User: The target is bacterial 6,7-dimethyl-8-ribityllumazine synthase.

Target sequence: MNCKEYNGNLNAKGLKFGLVISRHNDLFTRQLLSGALDCLSRHGAGEADIAIVWVPGAFEQPLAIQKLAKSGKYNALIALGAVIQGATPHASLINAQVTRALTQISLDSGIPVVDGIVAAENLDQAIERCGSKAGNRGWSAAQSAIEMAALMKQLD

Starting nanobody, numbered sequentially: QVQLVESGGGLVQTGGSLRLSCAASGRTFSIEKVGWFRQAPGKEREFVSSIIFLGDITFYANSVKGRFTISRDNAKNTVYLQMNSLKAEDTAVYYCAAAVELRFHLGEAEAYDYWGQGTQVTVSS

Structure prediction before any mutation:
Amino acid sequence: MNCKEYNGNLNAKGLKFGLVISRHNDLFTRQLLSGALDCLSRHGAGEADIAIVWVPGAFEQPLAIQKLAKSGKYNALIALGAVIQGATPHASLINAQVTRALTQISLDSGIPVVDGIVAAENLDQAIERCGSKAGNRGWSAAQSAIEMAALMKQLD
Amino acid sequence: QVQLVESGGGLVQTGGSLRLSCAASGRTFSIEKVGWFRQAPGKEREFVSSIIFLGDITFYANSVKGRFTISRDNAKNTVYLQMNSLKAEDTAVYYCAAAVELRFHLGEAEAYDYWGQGTQVTVSS
């Protein structure tokens, strides 16, 4: 089989990233931010090429992401947040609305938007997803952002 | 309030090494990031290196990558800049700076809230 393959590499040198971080549950979202920054740094991103924007909570993520996408300054955008399910299904409803909006912004702008918002059923799950060696969602979101940014350049 | 005091500057030959220290006092628990900047005569201040305290995540300007290493000693509230393989172009006043938030980047220097007085580094041939 002799097919043309397109693959994004994990080299972030020269790429610009916008990170939008929720202040809600900031003990967890700070760990997600740390994981994302660690991933970006180790893959060659410069500090001047990383923008950090804080928003009050997950519901405010789409508008901030949209503003950054429209600016044309970034090769990829990353939403970082933690939504922990309480006694009602409020967390699930917020996450679904935010995920839909982030997807639409990405499709409308042509800029990769990676959903690094942890939707956890309880506190133990949030701890596992935000700070564990095997599962920091901030790290994996940044890795996806690097790959997608590089892939988009190949497909242009 | 946070106070920053740089030390370790001086005169060194090309190829030599120096280690700068940035000692922090005051409300040091509030510091999120420390950066090093430098300014040569007649030039604008430029970013050298930074360390984000949560996770000890480091960044370097391309001109110093591989030669300079930023680190910290949390017990001493001190951030270090180890400068190896020094060149004449590294001659400058070096400033440390601290940020109490990781916030929207408006410019490298504008992201920092507190600044030290600076220490002179002179590299002679």

Model: All structures and binding outcomes here are predictions from modelled complexes, not measurements.

User: How does p.Arg103Ala + p.Phe104Met, in the binder's CDR3, change predicted binding?

Model: It leaves predicted binding about as is, so the starting design stays. Arg103 only grazes target Ile52, as does alanine. Met104 lies against target Ile52 and Val53, as phenylalanine does, and adds a backbone hydrogen bond to Ile52. Neither original side chain seems essential.

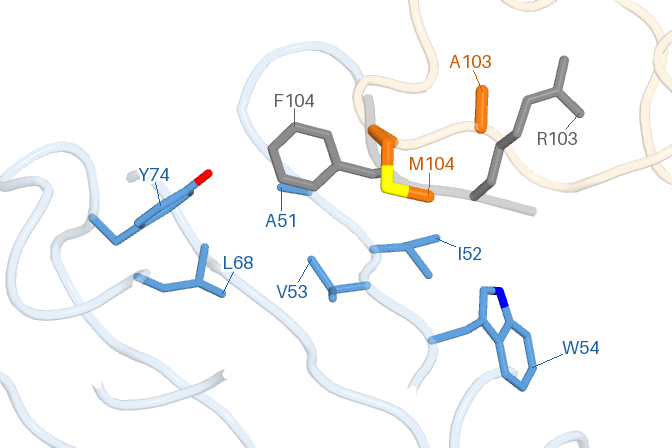
The p.Arg103Ala + p.Phe104Met swaps near target Ile52 and Val53, with old side chains gray, new ones orange and target residues blue. The close-ups each come from a single predicted structure, whose polar contacts are dashed; some don't hold up in repeat predictions, and the text doesn't count them.

User: How would you characterise the impact of p.Leu54Tyr + p.Gly55Thr, in CDR2, on the bound state?

Model: The modelled bound state is greatly destabilised. Leu54 normally rests on Arg30 and Ser34 of a target helix, hydrogen-bonding to Ser34 through its backbone, while Gly55 brushes Ser34. The variant has no reliable pose. Both residues grow and may crowd the helix, but their effects cannot be separated.

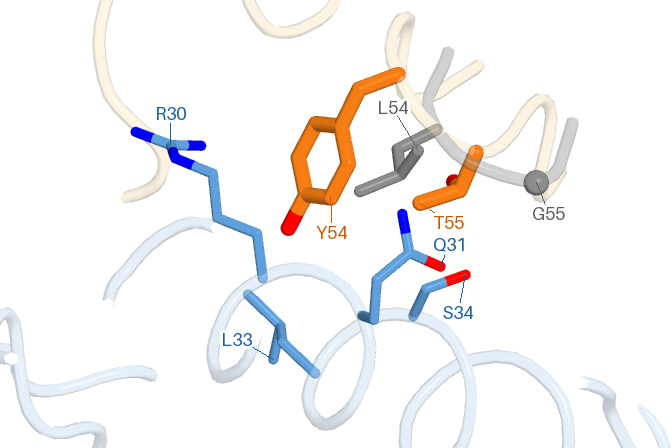
The p.Leu54Tyr + p.Gly55Thr swaps beside target Arg30, Gln31 and Ser34.

User: Is p.Phe59Gly predicted to bind more tightly than the best design so far?

Model: No; predicted binding is far weaker. In CDR2, Phe59 spans target Ser41, Gly46, Glu47 and Ile50, where helix, loop and strand come together. Glycine leaves no dependable placement, suggesting that the ring anchors the binder.

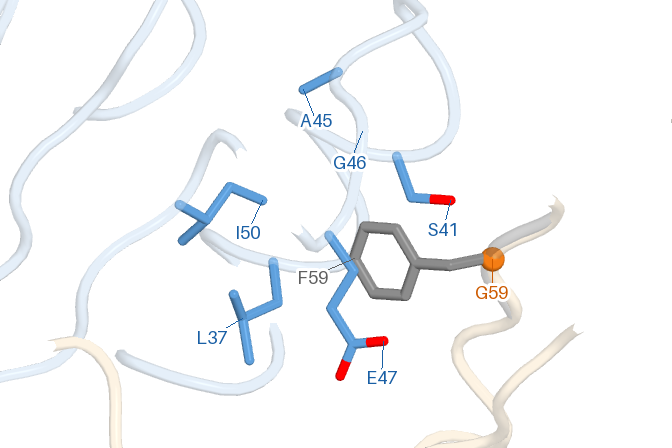
The p.Phe59Gly variant laid onto the earlier pose, near target Ser41, Glu47 and Ile50.

User: What does p.Arg103Gly alone do to binding?

Model: Predicted binding hardly changes, and the swap is not kept. Glycine, like arginine, only skims target Ile52, so the long, charged side chain apparently contributes little.

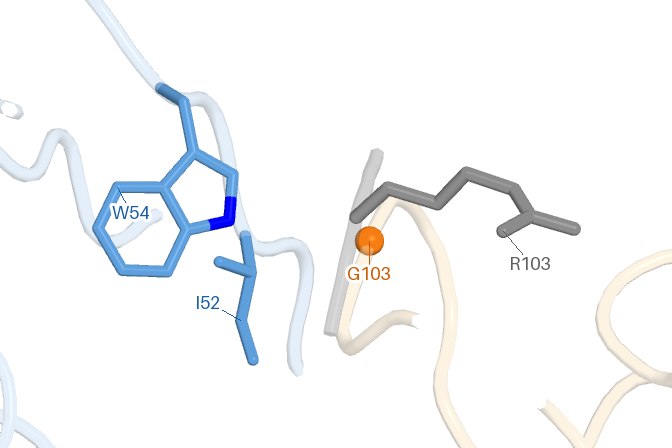
The p.Arg103Gly swap near target Ile52 and Trp54.

User: How does p.Ser50Tyr affect the bound state?

Model: It is predicted to be strongly destabilised. The binder's Ser50, in CDR2, hydrogen-bonds to target Glu47, and with tyrosine no convincing pose emerges. Tyrosine also has a hydroxyl, but carries it on a large ring that probably does not fit.

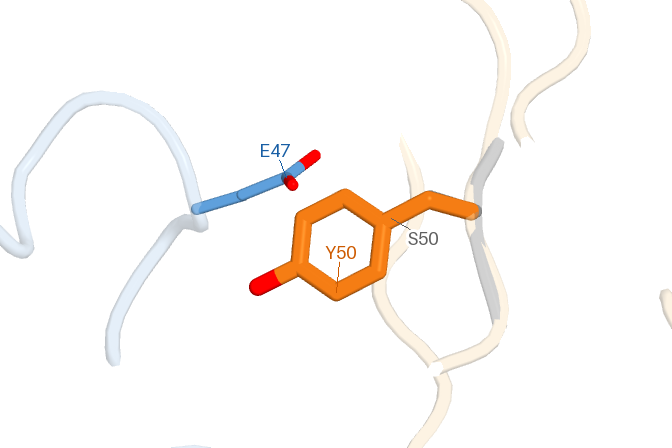
The p.Ser50Tyr variant laid onto the earlier pose, beside target Glu47.

User: Does p.Leu102Ile + p.Phe104Gly give tighter predicted binding?

Model: Yes, it is predicted to bind more tightly and becomes the best design so far. In CDR3, Leu102 only brushes target Leu33, Leu37, Ile52 and Trp54, whereas Ile102 settles on Leu33 and makes a backbone hydrogen bond to Trp54. Gly104 trades the ring's contacts with target Ile52 and Val53 for a backbone-to-backbone hydrogen bond with Ile52. Binder Glu101 also gains a salt bridge to target Arg23. Together, the swaps seem to seat CDR3 better along the target's strand.

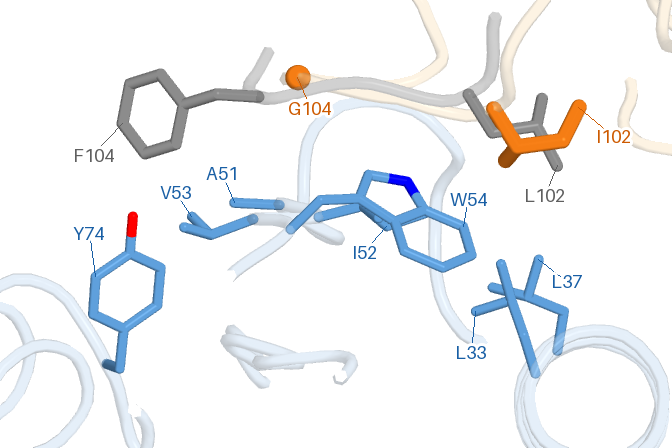
The p.Leu102Ile + p.Phe104Gly swaps near target Leu33, Ile52, Val53 and Trp54.

User: Building on that, how does p.Leu54Ile change binding?

Model: It erodes predicted binding. The binder's Leu54 now touches target Arg30, Gln31 and Ser34. Isoleucine retains Arg30 and Ser34, including the hydrogen bond, but loses Gln31. Branching nearer the backbone probably suits this helix surface less well.

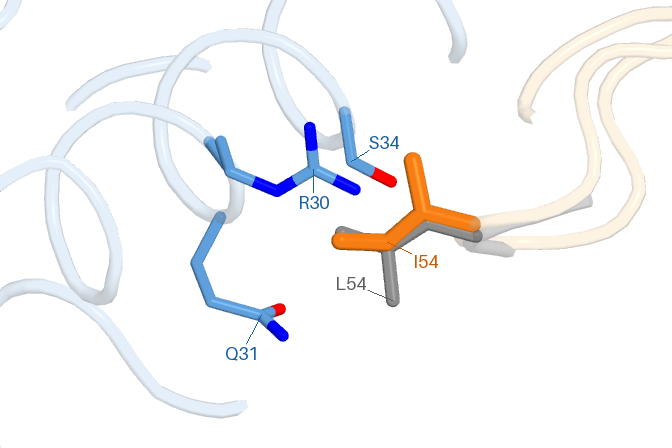
The p.Leu54Ile swap against target Arg30, Gln31 and Ser34.

User: What is the impact of p.Phe59Ala on the bound state?

Model: The modelled complex is severely destabilised. Phe59 covers target Ser41, Glu47 and Ile50, and alanine, like glycine, yields no reliable pose. A methyl group is presumably too small to replace the ring.

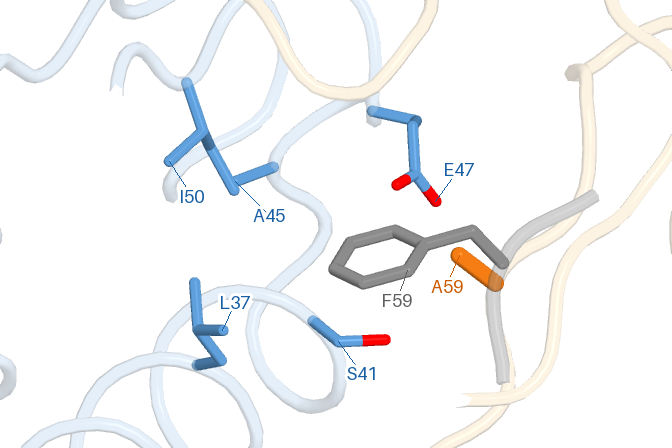
The p.Phe59Ala swap near target Ser41, Glu47 and Ile50.

User: Is p.Leu106His + p.Gly107Val, in CDR3, expected to bind more tightly?

Model: No; expected binding is much weaker. Leu106 nestles against target Ile50 and Ile52, with a backbone hydrogen bond to Ile50, while Gly107 skims target Glu47 and Ala48. The variant cannot be placed with confidence. A polar histidine on that greasy patch or a bulkier valine by the loop could be responsible.

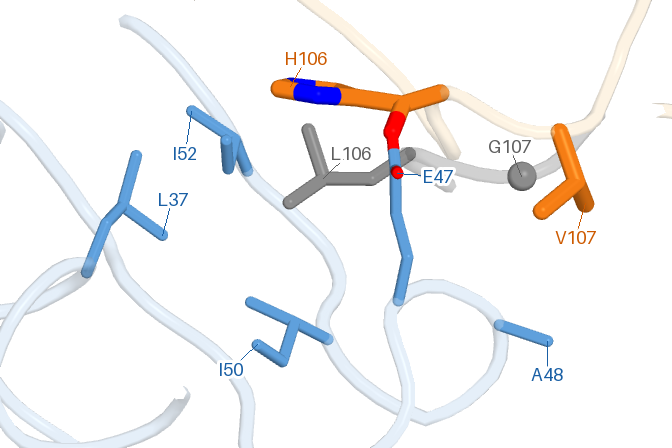
The p.Leu106His + p.Gly107Val swaps near target Glu47, Ala48, Ile50 and Ile52.

User: How does p.Ile52Leu + p.Ile57Leu, in CDR2, alter binding?

Model: It sharply erodes predicted binding. Binder position 52 just grazes target Leu37 either way. Ile57 lies across target Ser34, Leu37 and Asp38, but leucine loses Ser34. The backbone hydrogen bonds from binder Leu54 to target Ser34 and from binder Thr58 to target Ser41 also disappear. Changing shape alone, at the same size, seems to unsettle CDR2 on the helix.

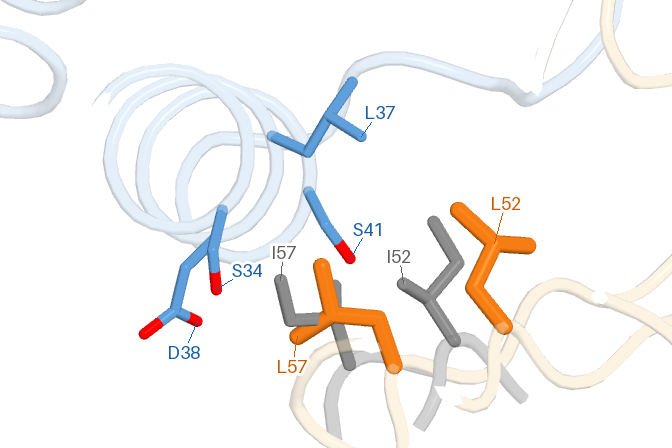
The p.Ile52Leu + p.Ile57Leu swaps along target Ser34, Leu37, Asp38 and Ser41.

User: How does the bound state respond to p.Arg103Pro + p.Gly104Ser?

Model: It is heavily destabilised in the prediction. Pro103 still brushes target Ile52, though no longer Trp54, and Ser104 keeps the backbone bond to Ile52. However, binder Glu101 loses its salt bridge to target Arg23, and Ile102 its hydrogen bond to target Trp54. Both swaps restrict the backbone, so either may distort CDR3.

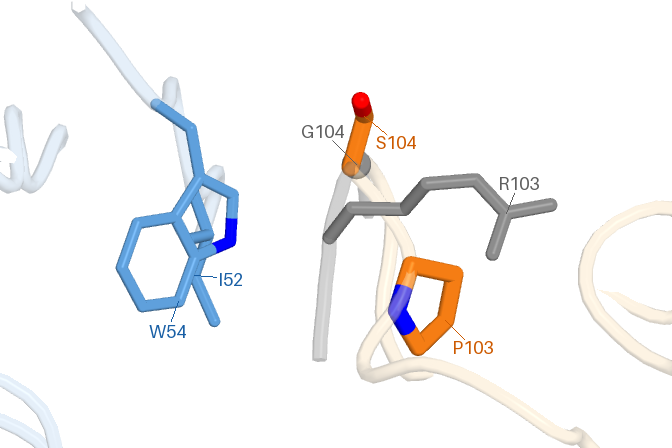
The p.Arg103Pro + p.Gly104Ser swaps near target Ile52 and Trp54.

User: Does p.Gly55Ala tighten predicted binding?

Model: No; predicted binding is far weaker. Both residues make only glancing contact with target Ser34, so the contacts do not explain it. CDR2 may need a backbone shape here that glycine adopts most easily.

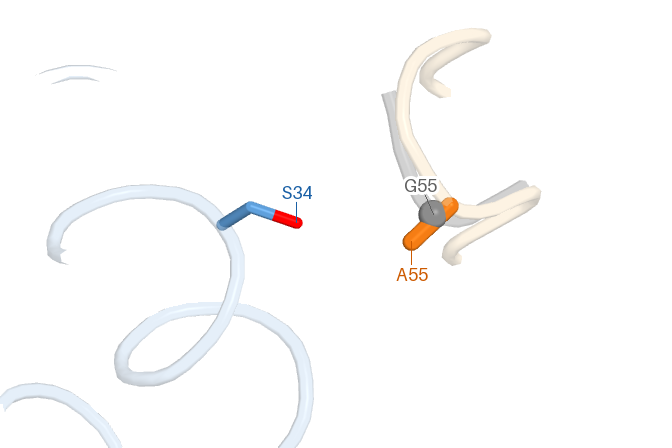
The p.Gly55Ala swap beside target Ser34.

User: What does p.Lys33Leu + p.Ile52Val do to binding?

Model: It boosts predicted binding, and both swaps carry forward. The binder's Lys33, in CDR1, forms a salt bridge with target Glu47 in the starting design, but by now has no steady target contact, nor does leucine. Val52 grazes target Leu37 as isoleucine does, and binder Leu106 even loses its packing and hydrogen bond with target Ile50. The contacts do not account for the gain; better packing within the binder is one possibility.

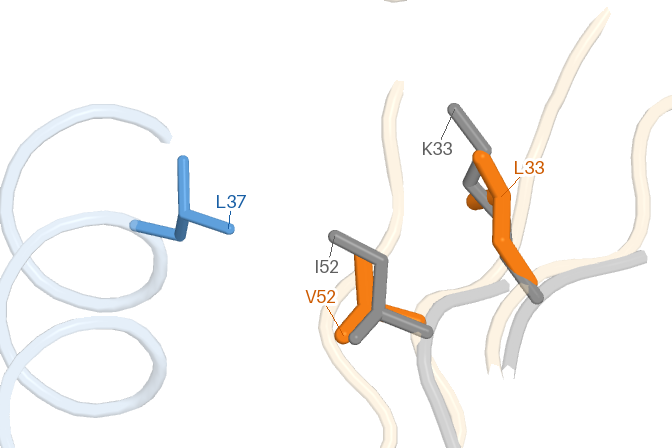
The p.Lys33Leu + p.Ile52Val swaps, shown with target Leu37.

User: How does p.Gly104Phe, restoring the original residue, affect the bound state?

Model: The modelled bound state is greatly destabilised. The backbone bond to target Ile52 survives, but the ring does not regain its original packing. The starting design accommodates phenylalanine, so the preference for glycine probably depends on how CDR3 now sits.

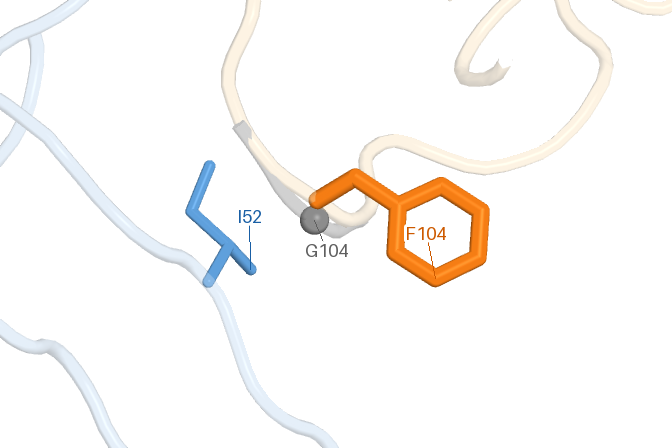
The p.Gly104Phe swap beside target Ile52.

User: Is p.Gly55Ser + p.Thr58Gln predicted to bind more tightly than the best design so far?

Model: No; predicted binding is weaker. Ser55 gains a hydrogen bond to target Ser34, and Phe59 picks up target Gly46. But Gln58 lacks threonine's backbone bond to target Ser41, Leu54 loses its bond to Ser34, and Ile57 slips off Ser34. The new contacts apparently do not repay the lost hold on the helix.

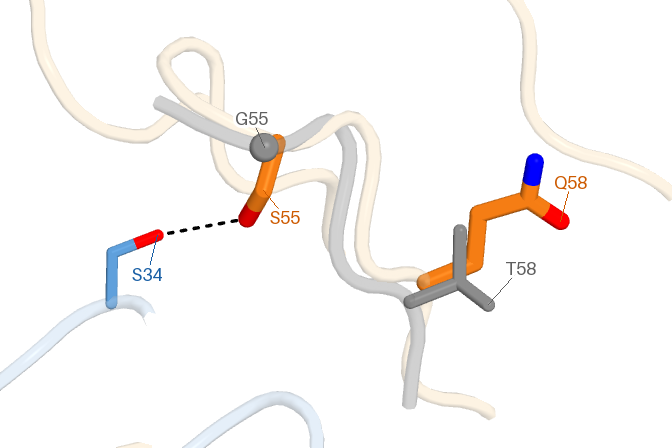
The p.Gly55Ser + p.Thr58Gln swaps, shown with target Ser34.

User: How does p.Phe59Ile + p.Leu106Trp change binding?

Model: It badly erodes predicted binding. Phe59 sits on target Ser41, Glu47 and Ile50, and Leu106 on target Glu47 and Ile52; with both replaced, no credible pose remains. Isoleucine may underfill one site, or tryptophan overfill the other.

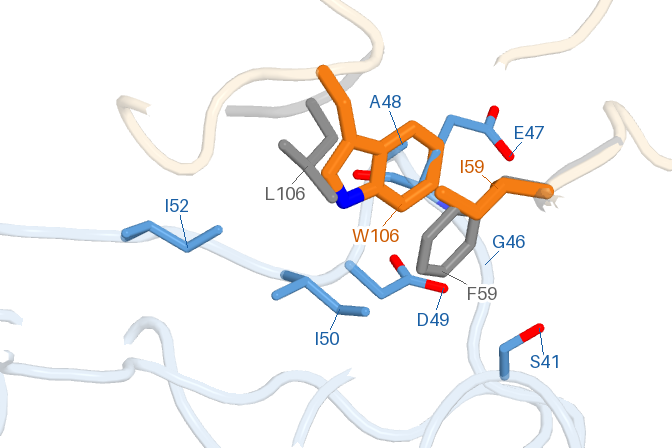
The p.Phe59Ile + p.Leu106Trp variant laid onto the earlier pose, near target Ser41, Glu47, Ile50 and Ile52.

User: What is the impact of p.His105Ile, in CDR3, on the bound state?

Model: The bound state is predicted to be stabilised, and the swap is kept. His105 rests on target Ala51, while isoleucine reaches both Ala51 and Ala48. A nonpolar side chain plausibly suits these alanines better than a polar ring.

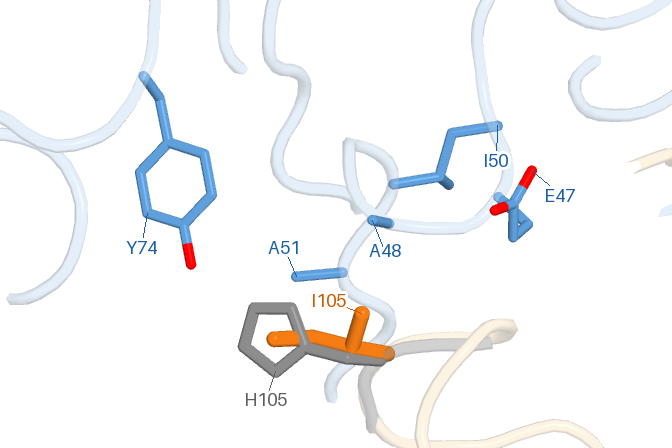
The p.His105Ile swap near target Ala48 and Ala51.

User: Which design is best overall?

Model: It carries p.Lys33Leu + p.Ile52Val + p.Leu102Ile + p.Phe104Gly + p.His105Ile. Its predicted binding is far better than the starting design's, with a confidently modelled interface.

Final sequence: QVQLVESGGGLVQTGGSLRLSCAASGRTFSIELVGWFRQAPGKEREFVSSIVFLGDITFYANSVKGRFTISRDNAKNTVYLQMNSLKAEDTAVYYCAAAVEIRGILGEAEAYDYWGQGTQVTVSS

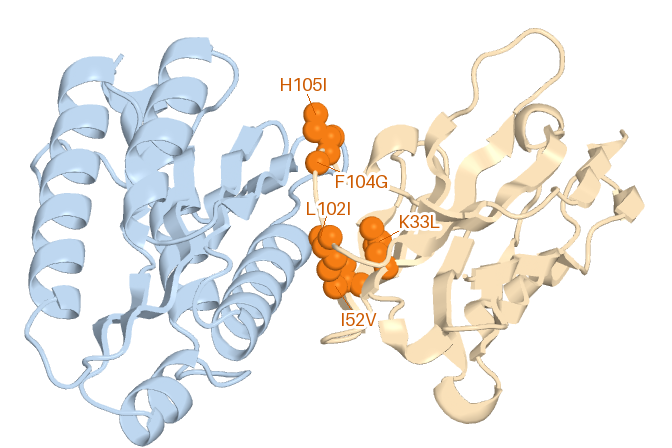
The whole final complex, with the target pale blue, the binder pale orange and side chains that differ from the start as orange spheres.

User: What does this target want from a binder?

Model: Along the target's helix, the predictions favor a closely fitted CDR2: Leu54 on Gln31 and Ser34, glycine at 55, Ile57 across Ser34, Leu37 and Asp38, and the Thr58 backbone bonded to Ser41. The aromatic Phe59 links Ser41 to Glu47 and Ile50.

Along the target's strand and neighbouring loop, they favor a CDR3 that combines backbone hydrogen bonds with medium-sized nonpolar side chains: Ile102 on Leu33, Ile105 on Ala48 and Ala51, and Leu106 on Glu47 and Ile52. Gly104 and Gly107 bond through their backbones to target Ile52 and Glu47. Acidic binder residues Glu32 and Glu101 pair with target Arg30 and Arg23. Binder Leu33 and Val52 are favored as a pair, for unclear reasons, and Arg103 appears dispensable.

The predictions argue against shrinking binder Phe59, putting a large ring at 50, swapping Leu54 for isoleucine, or adding side chains at 55 or, in the improved CDR3, at 104. Paired swaps that disturb Ile57, Thr58 or Leu106, or put proline at 103, also fare poorly, though the individual culprits remain uncertain.